# Recognition of AclJ by an antibody Fv

AclJ is a protein from Actinomycetes, and the sequence used here may be one domain of it. The site joins an N-terminal loop, a helical region rich in aromatic residues and arginine, and neighbouring strands.

Target: MSPMMYLPDEEDPDTIYVFASKAGAPTNPDWYYNLVTAGEAEIERGTEQYAVTVGEVTGEERDLLFAEQARRYPGFADYAEKTAGIRTIPVLALRRR

Starting Fv: VH: EVQLVESGGGLVQPGGSLRLSCAASGFDIEDYSIHWVRQAPGKGLEWVAEFIPFYDFIYYADSVKGRFTISADTSKNTAYLQMNSLRAEDTAVYYCARMYREGFLFFGEPNGDYWGQGTLVTVSS VL: DIQMTQSPSSLSASVGDRVTITCRASQSIGNDLAWYQQKPGKAPKLLIYSASSLESGVPSRFSGSRSGTDFTLTISSLQPEDFATYYCQQQYNYIITFGQGTKVEIK

Predicted structure:
């Protein structure tokens, strides 16, 4: 299972963010661990297929990105509520290589 | 080729119910946001509902909340709009659509904008 | 809800004219605005997404621009096939809102 939604970076068209929400489940999805371990992947975005590097976003920056995704789709806020006290939903930056 | 085909429209009395279908081909509806948009005769476009099956996100316009239910059967690649407690102001052509939205199709088909041809619902005594 | 106020409600123009249609959003929506064309008896067709990006297969005489919360669709040289109703649409969040439409009639 792969992520289906992303948040584009406001200024860098070569950077997108993905959210390991797994519908609010108490554990991270397998694709999160696979991407972090590999440090790279190939993605399809629109009509393009290209290589990316993987970076995990943490702290305040992670919180701001998650808040923006939850503003776009409130269901992400519901996922955060379901995981409160259990896990922090990871955010990964995917940057075009 | 992406296609969306609506069906199930017809004449119904106020207070009645109808279920509209949106049969999709050329893509899996589980992977996309599916919308219903309606247009009353001679009037503009009004968004009605959105379903994103992959995330189980469902959103409704205030005008239909509590009366309409959007759903999907992914095994039939079909979305539905169950319309209950119908009113005269619900009379419209109902379109289903897969709209262009930034932030989707990470590992899928190219983003695009696809609409059905619509199905007419007439609510009249 | 984000309200989209579209003007004018209708206009008449000659082939070759430059046509301008505007939408104003009731709050900031960034560039999350689309323009649709609809001909009688047909589904809407996307022209412009993200305020200014031209959809594939749409003639280059169509363009979109933004100034703050004001958005403009321009047809640089009106053609007979451009006789239609035009709608703006905001996509800022999970709720979709359309303008009330602008009917373009050829003189």
């Amino acid at each position: 299972m792969s992520p289906m939604m992303y948040l584009p970076d406001e200024e860098d068209p070569d950077t997108i963010y993905v959210f390991a929400s797994k519908a609010g489940a108490p554990t991270n999805p397998d694709w999160y661990y696979n991407l972090v371990t590999a440090g790279e992947a190939e993605i399809e975005r629109g009509t393009e297929q290209y290589a990316v590097t993987v970076g995990e976003v943490t702290g305040e920056e992670r919180d701001l990105l998650f808040a923006e995704q939850a503003r776009r789709y409130p269901g992400f806020a519901d996922y955060a509520e379901k995981t409160a006290g259990i896990r922090t939903i990871p955010v990964l930056a995917l940057r075009r290589r | 080729e992406v296609q969306l085909v609506e069906s199930g429209g017809g004449l119904v009395q106020p207070g009645g119910s109808l279920r509209l279908s949106c049969a999709a081909s050329g893509f899996d509806i589980e992977d996309y946001s599916i919308h219903w948009v309606r247009q009353a005769p001679g009037k503009g476009l009004e968004w009605v509902a959105e379903f994103i099956p992959f995330y189980d996100f469902i959103y409704y316009a205030d005008s239909v909340k509590g009366r309409f239910t959007i759903s999907a059967d992914t095994s039939k690649n079909t979305a539905y709009l169950q319309m209950n407690s119908l009113r005269a102001e619900d009379t419209a052509v109902y379109y289903c659509a897969r709209m262009y939205r930034e932030g989707f199709l990470f590992f899928g088909e190219p983003n695009g904008d696809y609409w059905g041809q619509g199905t007419l619902v007439t609510v009249s005594s | 809800d984000i309200q989209m106020t579209q003007s004018p409600s209708s206009l008449s123009a000659s082939v070759g004219d430059r046509v301008t249609i505007t939408c104003r959003a009731s709050q900031s929506i960034g560039n999350d605005l689309a323009w649709y064309q609809q001909k009688p008896g047909k589904a809407p067709k996307l022209l412009i997404y993200s305020a200014s990006s031209l959809e594939s297969g749409v003639p280059s005489r169509f363009s979109g621009s933004r100034s703050g919360t004001d958005f403009t669709l321009t047809i640089s040289s009106l053609q007979p096939e451009d006789f239609a109703t035009y709608y703006c649409q905001q996509q800022y969040n999970y709720i979709i809102t359309f303008g009330q439409g602008t009917k373009v009639e050829i003189k």

All structures and binding outcomes described here are computed predictions, not measurements. Binder residues are marked HC (heavy chain) or LC (light chain) and numbered sequentially along each chain; unmarked residues belong to AclJ. Each step mutates the baseline, the best design so far, and is compared with it.

## The heavy-chain loops and the target's N-terminus

Step 1 puts valine in place of both HC Tyr55 and HC Leu105. Computed binding goes down. The tyrosine lies against Met4, Met5 and Tyr79 and hydrogen-bonds to both methionine backbones, whereas valine only grazes the target. HC Val105 keeps its backbone bond to Met4, but the pose shifts and HC Phe57 loses its helix contacts.

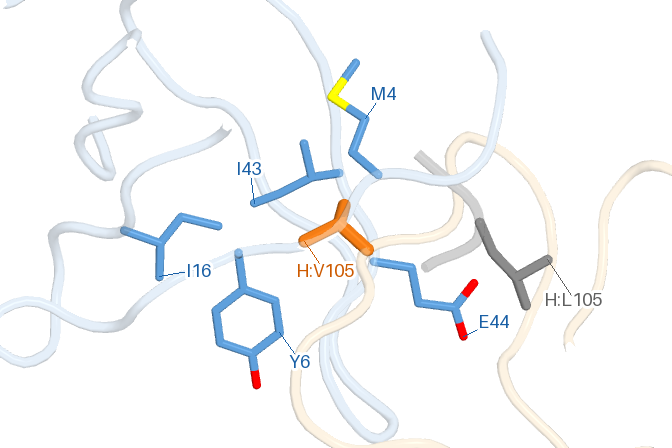
Valine (orange) in place of HC Leu105 (gray), with target Met4, Tyr6 and Ile43 (blue) and the old binder overlaid on the new pose. Each close-up shows one of several predicted models, with close polar atoms joined by dashes; a bond that most other predictions lack is treated as absent in the text.

With valine in place of HC Phe57 and leucine in place of HC Arg101, step 2 sends computed binding sharply down. The ring normally contacts Met5, Tyr73, Gly75, Phe76 and Tyr79, and the arginine hydrogen-bonds to Tyr73. Either loss could matter, but the mutant has no reliable pose to inspect.

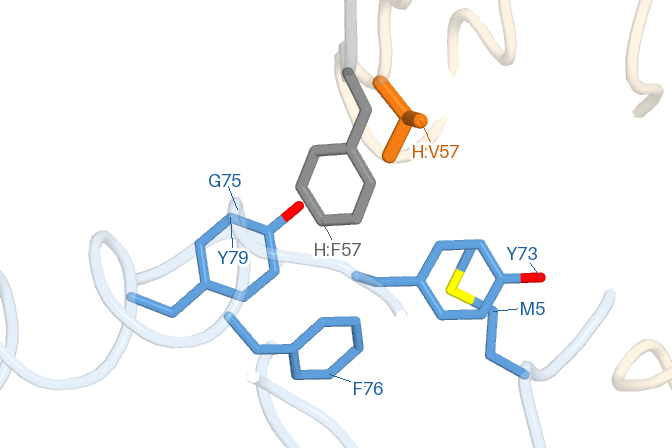
Valine in place of HC Phe57, with Met5, Phe76 and Tyr79.

Step 3 tries valine in place of HC Phe104 and tryptophan in place of HC Phe106, and computed binding stays about level. Valine loosens the contact with Met5 and Tyr73, while tryptophan keeps Pro3 and adds Met4, perhaps compensating.

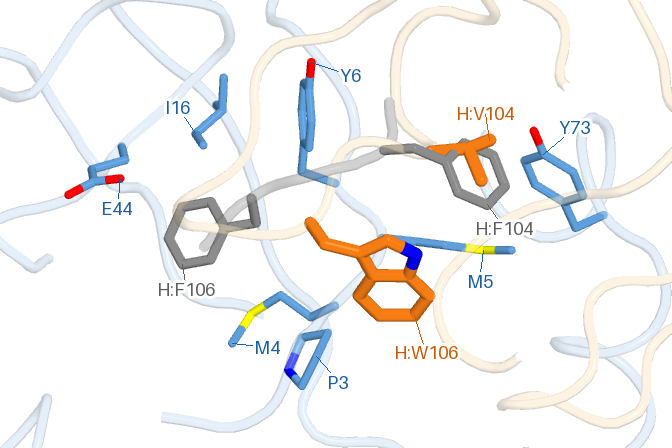
Valine and tryptophan in place of HC Phe104 and HC Phe106, with Pro3, Met4, Met5 and Tyr73.

In step 4, valine in place of HC Phe106 and asparagine in place of HC Pro110 leave computed binding essentially unchanged. Valine still meets Pro3 and also reaches Met1, so a ring seems dispensable there. Neither residue at HC 110 holds a contact.

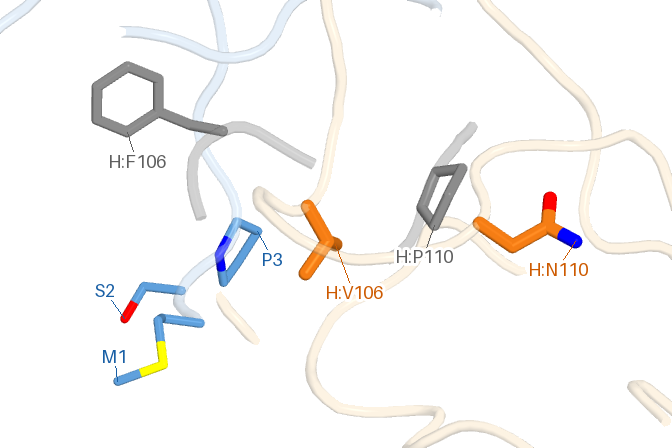
Valine and asparagine in place of HC Phe106 and HC Pro110, with Met1 and Pro3, old binder overlaid on the new pose.

## The helical face and its borders

Step 5 introduces lysine in place of HC Gly108 and isoleucine in place of LC Tyr94. Computed binding goes far down. Lysine gives up glycine's faint contact with Glu44. Isoleucine touches Tyr73 and Pro74 but lacks the tyrosine's backbone bond to Arg72, one possible cause of the drop.

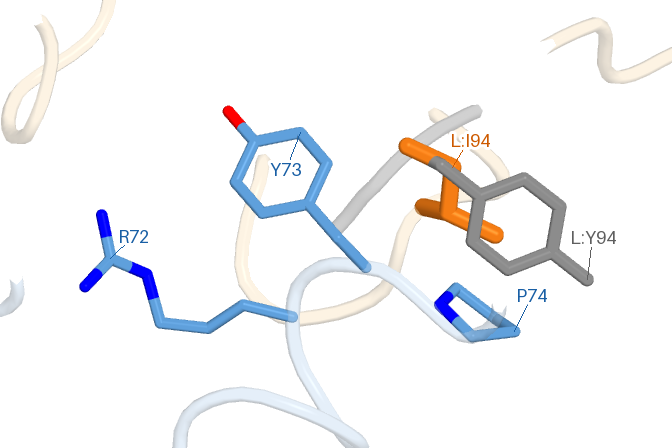
Isoleucine in place of LC Tyr94, with Arg72, Tyr73 and Pro74.

Glutamine in place of both HC Phe57 and HC Tyr59 takes computed binding down in step 6. The phenylalanine's broad packing gives way to a hydrogen bond with Tyr79, and the tyrosine's contacts with Pro74 and the Gly75 backbone disappear. Flexible amides apparently cover this largely nonpolar face less well than rings.

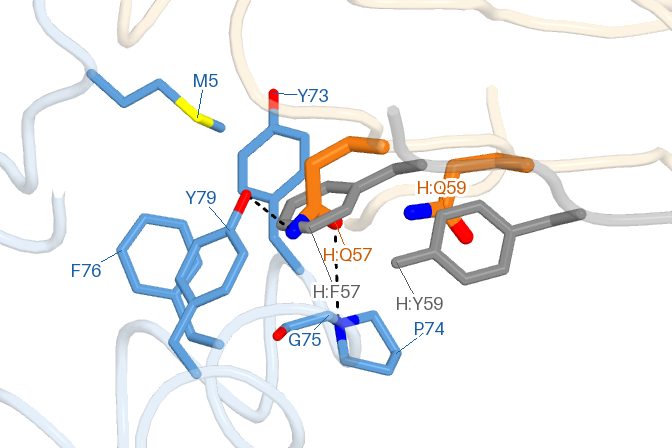
Glutamine in place of HC Phe57 and HC Tyr59, with Pro74, Gly75 and Tyr79.

Step 7 pairs valine in place of HC Phe104 with lysine in place of HC Phe107; computed binding hardly moves. Valine again only brushes Met5 and Tyr73, lysine loses the ring's contact with Ile43, and HC Arg101 loses its bond to Tyr73. These contacts appear expendable in this baseline.

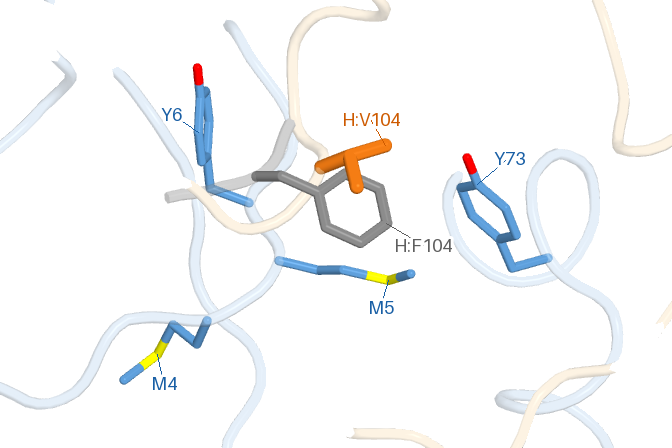
Valine in place of HC Phe104, with Met5, Tyr6 and Tyr73.

Step 8 puts isoleucine in place of both HC Gly103 and LC Asn93. Computed binding goes up, and both mutations enter the baseline. HC Ile103 retains glycine's backbone bond to Tyr6 and adds packing against Met5 and Tyr73. LC Ile93 rests against Arg72, which asparagine scarcely reaches. The extra nonpolar contact plausibly outweighs a lost salt bridge between HC Glu102 and Arg45, though neither mutation can be credited alone.

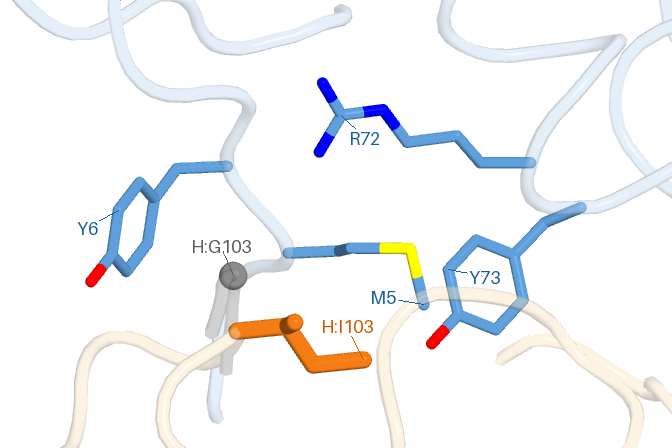
Isoleucine in place of HC Gly103, with Met5, Tyr6 and Tyr73.

With aspartate in place of HC Phe57 and phenylalanine in place of LC Ile93, computed binding goes steeply down in step 9. The new ring maintains contact with Arg72, but aspartate trades packing on Met5 and the helix for a hydrogen bond to Tyr79. Putting a charge on that nonpolar patch is the likelier cost.

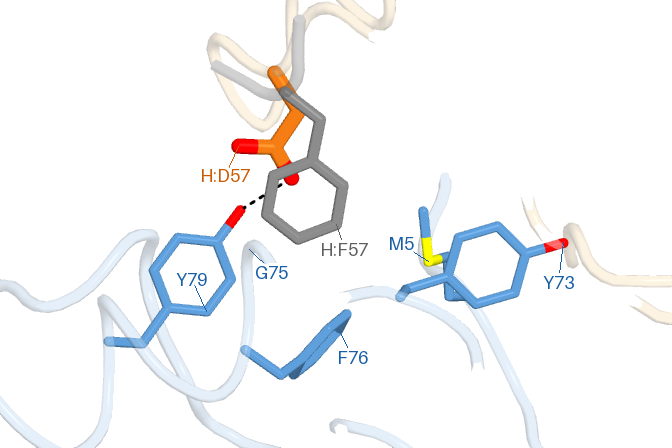
Aspartate in place of HC Phe57, with Met5, Phe76 and Tyr79.

Step 10 brings phenylalanine in place of HC Tyr55 and leucine in place of HC Tyr59, and computed binding goes far down. The mutations remove hydroxyls that bond to the backbones of Met5 and Gly75, respectively. Those bonds may help position the loop, but the new pose is too uncertain to tell.

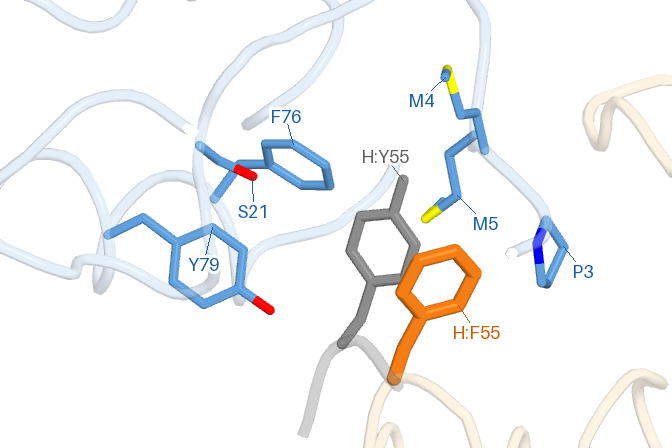
Phenylalanine in place of HC Tyr55, with Met5, Phe76 and Tyr79.

Serine in place of HC Phe107 and proline in place of LC Tyr94 make up step 11. Computed binding goes down. Serine loses the ring's contacts with Met1 and Ile43, although HC Phe106 takes them over. Proline, which has no amide hydrogen to donate, touches Arg72 without the tyrosine's backbone bond, a loss shared with step 5.

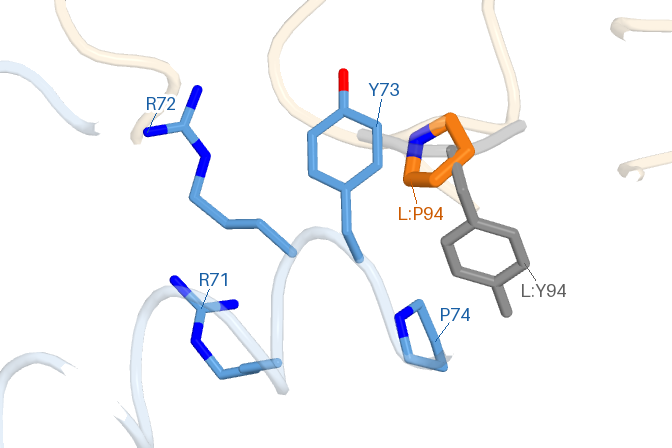
Proline in place of LC Tyr94, with Arg72, Tyr73 and Pro74.

## Around Met4, Met5 and Tyr6

In step 12, valine in place of HC Phe104 and threonine in place of LC Ile93 drive computed binding sharply down. Where phenylalanine contacts Pro3 and Met5, valine bonds to the Met4 backbone and lies against Tyr6 and Ile43. HC Ile103 loses its backbone bond to Tyr6, suggesting that the loop slips out of register. Threonine, meanwhile, only skims Arg72.

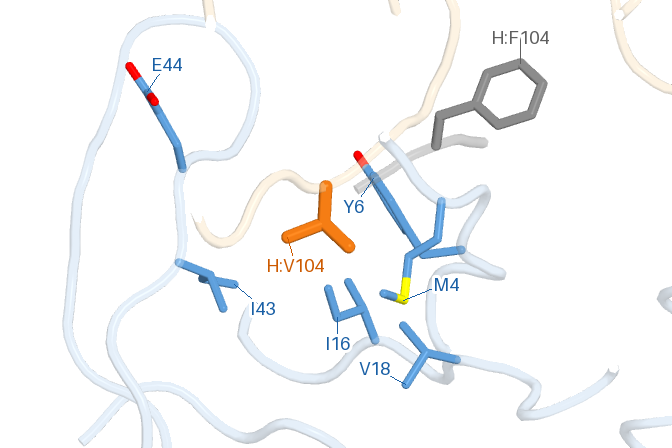
Valine in place of HC Phe104, with Met4, Tyr6 and Ile43, old binder overlaid on the new pose.

Step 13 combines tryptophan in place of HC Tyr55 with threonine in place of LC Ile93. Computed binding goes down by a wide margin. The larger ring may not fit the tyrosine's space beside Met5, Phe76 and Tyr79, and threonine offers Arg72 less nonpolar surface. No dependable pose emerges to test either idea.

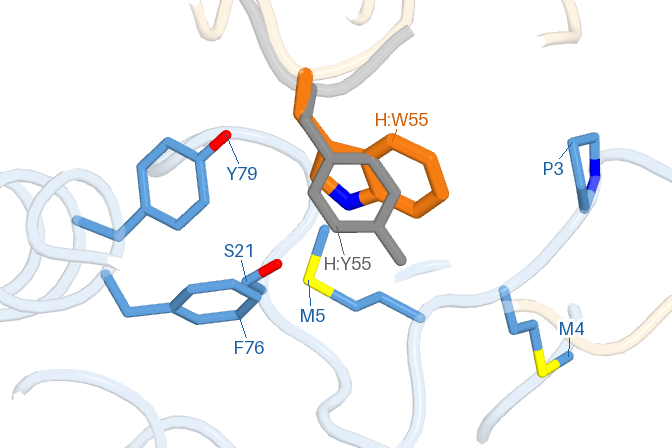
Tryptophan in place of HC Tyr55, with Met5, Phe76 and Tyr79.

Step 14 tries glutamate in place of HC Tyr55 and arginine in place of LC Gly30. Computed binding goes up, making this the baseline. Glutamate gives up the tyrosine's Phe76 contact and its bond to the Met5 backbone, but still touches Met5 and adds a side-chain hydrogen bond to Tyr79. Where glycine holds no contact, arginine forms a salt bridge with Glu10, despite the like charge of nearby Arg72. Either new polar interaction could explain the gain.

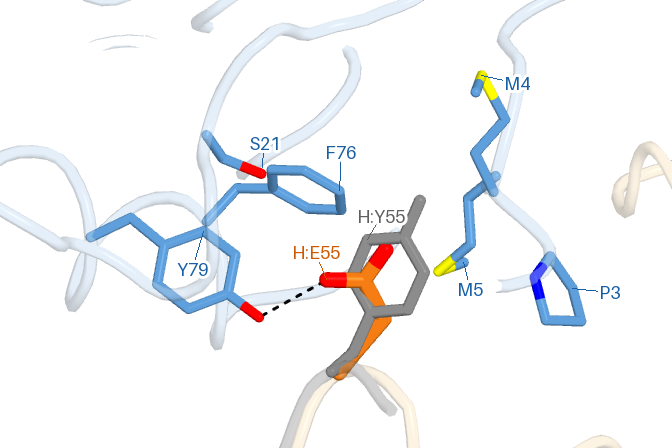
Glutamate in place of HC Tyr55, with Met5, Phe76 and Tyr79.

With valine in place of HC Phe104 and alanine in place of LC Tyr94, step 15 sends computed binding far down. Valine again leaves Met5 for the Met4 backbone. Alanine keeps the backbone bond to Arg72 but loses Pro74, so the tyrosine's ring may matter too.

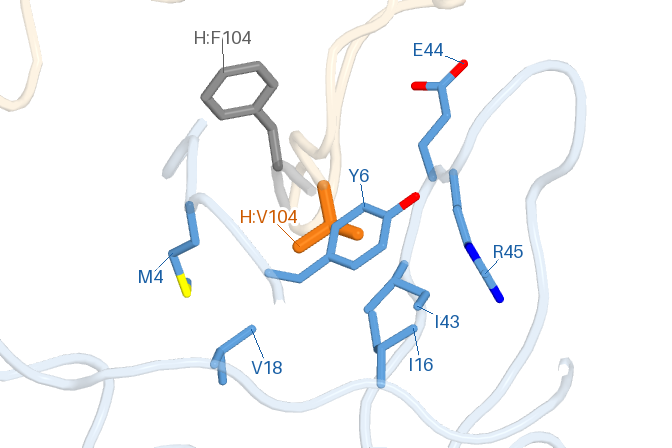
Valine in place of HC Phe104, with Met4, Tyr6 and Ile16, old binder overlaid on the new pose.

Step 16 has valine in place of HC Phe104 and isoleucine in place of HC Phe106, and computed binding goes down. Valine moves from Met5 to Met4, Tyr6 and Ile43, and isoleucine loses the ring's contact with Pro3. Since the same valine is tolerated in steps 3 and 7, its effect may depend on the accompanying mutation or on the changed baseline, perhaps the adjacent HC Ile103.

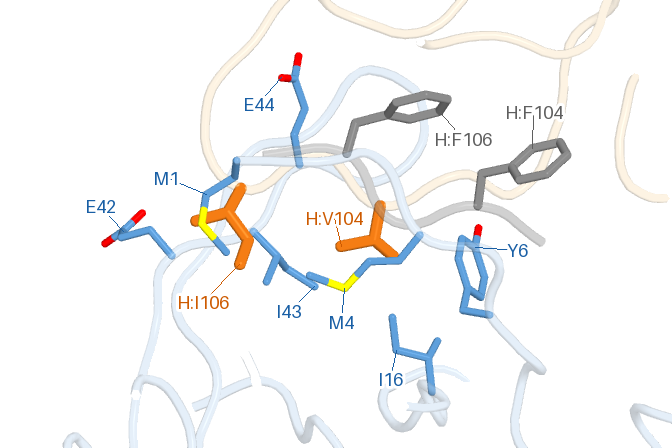
Valine and isoleucine in place of HC Phe104 and HC Phe106, with Met4, Tyr6 and Ile43, old binder overlaid on the new pose.

## The whole interface

The best design comes from step 14 and carries HC Glu55, HC Ile103, LC Arg30 and LC Ile93. Its computed binding is far above that of the start, and its interface is predicted with confidence.

Final Fv: VH: EVQLVESGGGLVQPGGSLRLSCAASGFDIEDYSIHWVRQAPGKGLEWVAEFIPFEDFIYYADSVKGRFTISADTSKNTAYLQMNSLRAEDTAVYYCARMYREIFLFFGEPNGDYWGQGTLVTVSS VL: DIQMTQSPSSLSASVGDRVTITCRASQSIRNDLAWYQQKPGKAPKLLIYSASSLESGVPSRFSGSRSGTDFTLTISSLQPEDFATYYCQQQYIYIITFGQGTKVEIK

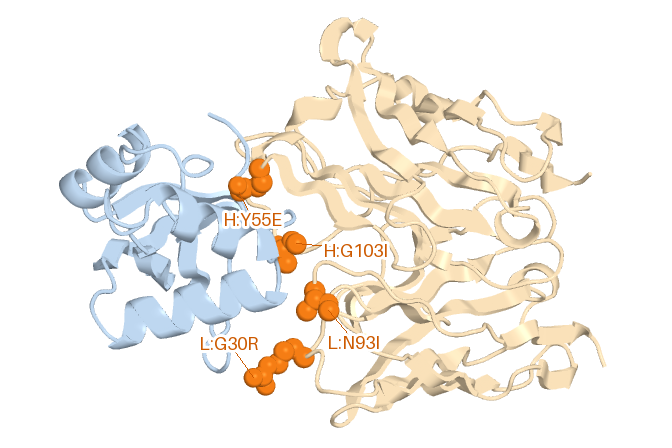
The final complex, with AclJ pale blue, the Fv pale orange and side chains that differ from the start as orange spheres.

The predictions favor backbone pairing surrounded by nonpolar packing. HC Ile103 and HC Leu105 pair with the backbones of Tyr6 and Met4, and LC Tyr94 with that of Arg72. The aromatic rings of HC Phe57, HC Tyr59 and LC Tyr94 cover the helical face, while hydrophobic side chains at HC 103 and LC 93 meet Tyr73 and Arg72. Also favored, as a pair, are a hydrogen-bonding glutamate at HC 55 for Tyr79 and a positive charge at LC 30 for Glu10. HC 106 and HC 107 appear more permissive, at least in the starting design.

Because the mutations come in pairs, preferences at single positions remain inferences. With that limit, the predictions argue against small or polar residues at HC 57, purely nonpolar or oversized ones at HC 55, threonine at LC 93, replacing the tyrosines at HC 59 and LC 94, and shrinking HC Phe104 once HC Ile103 is present.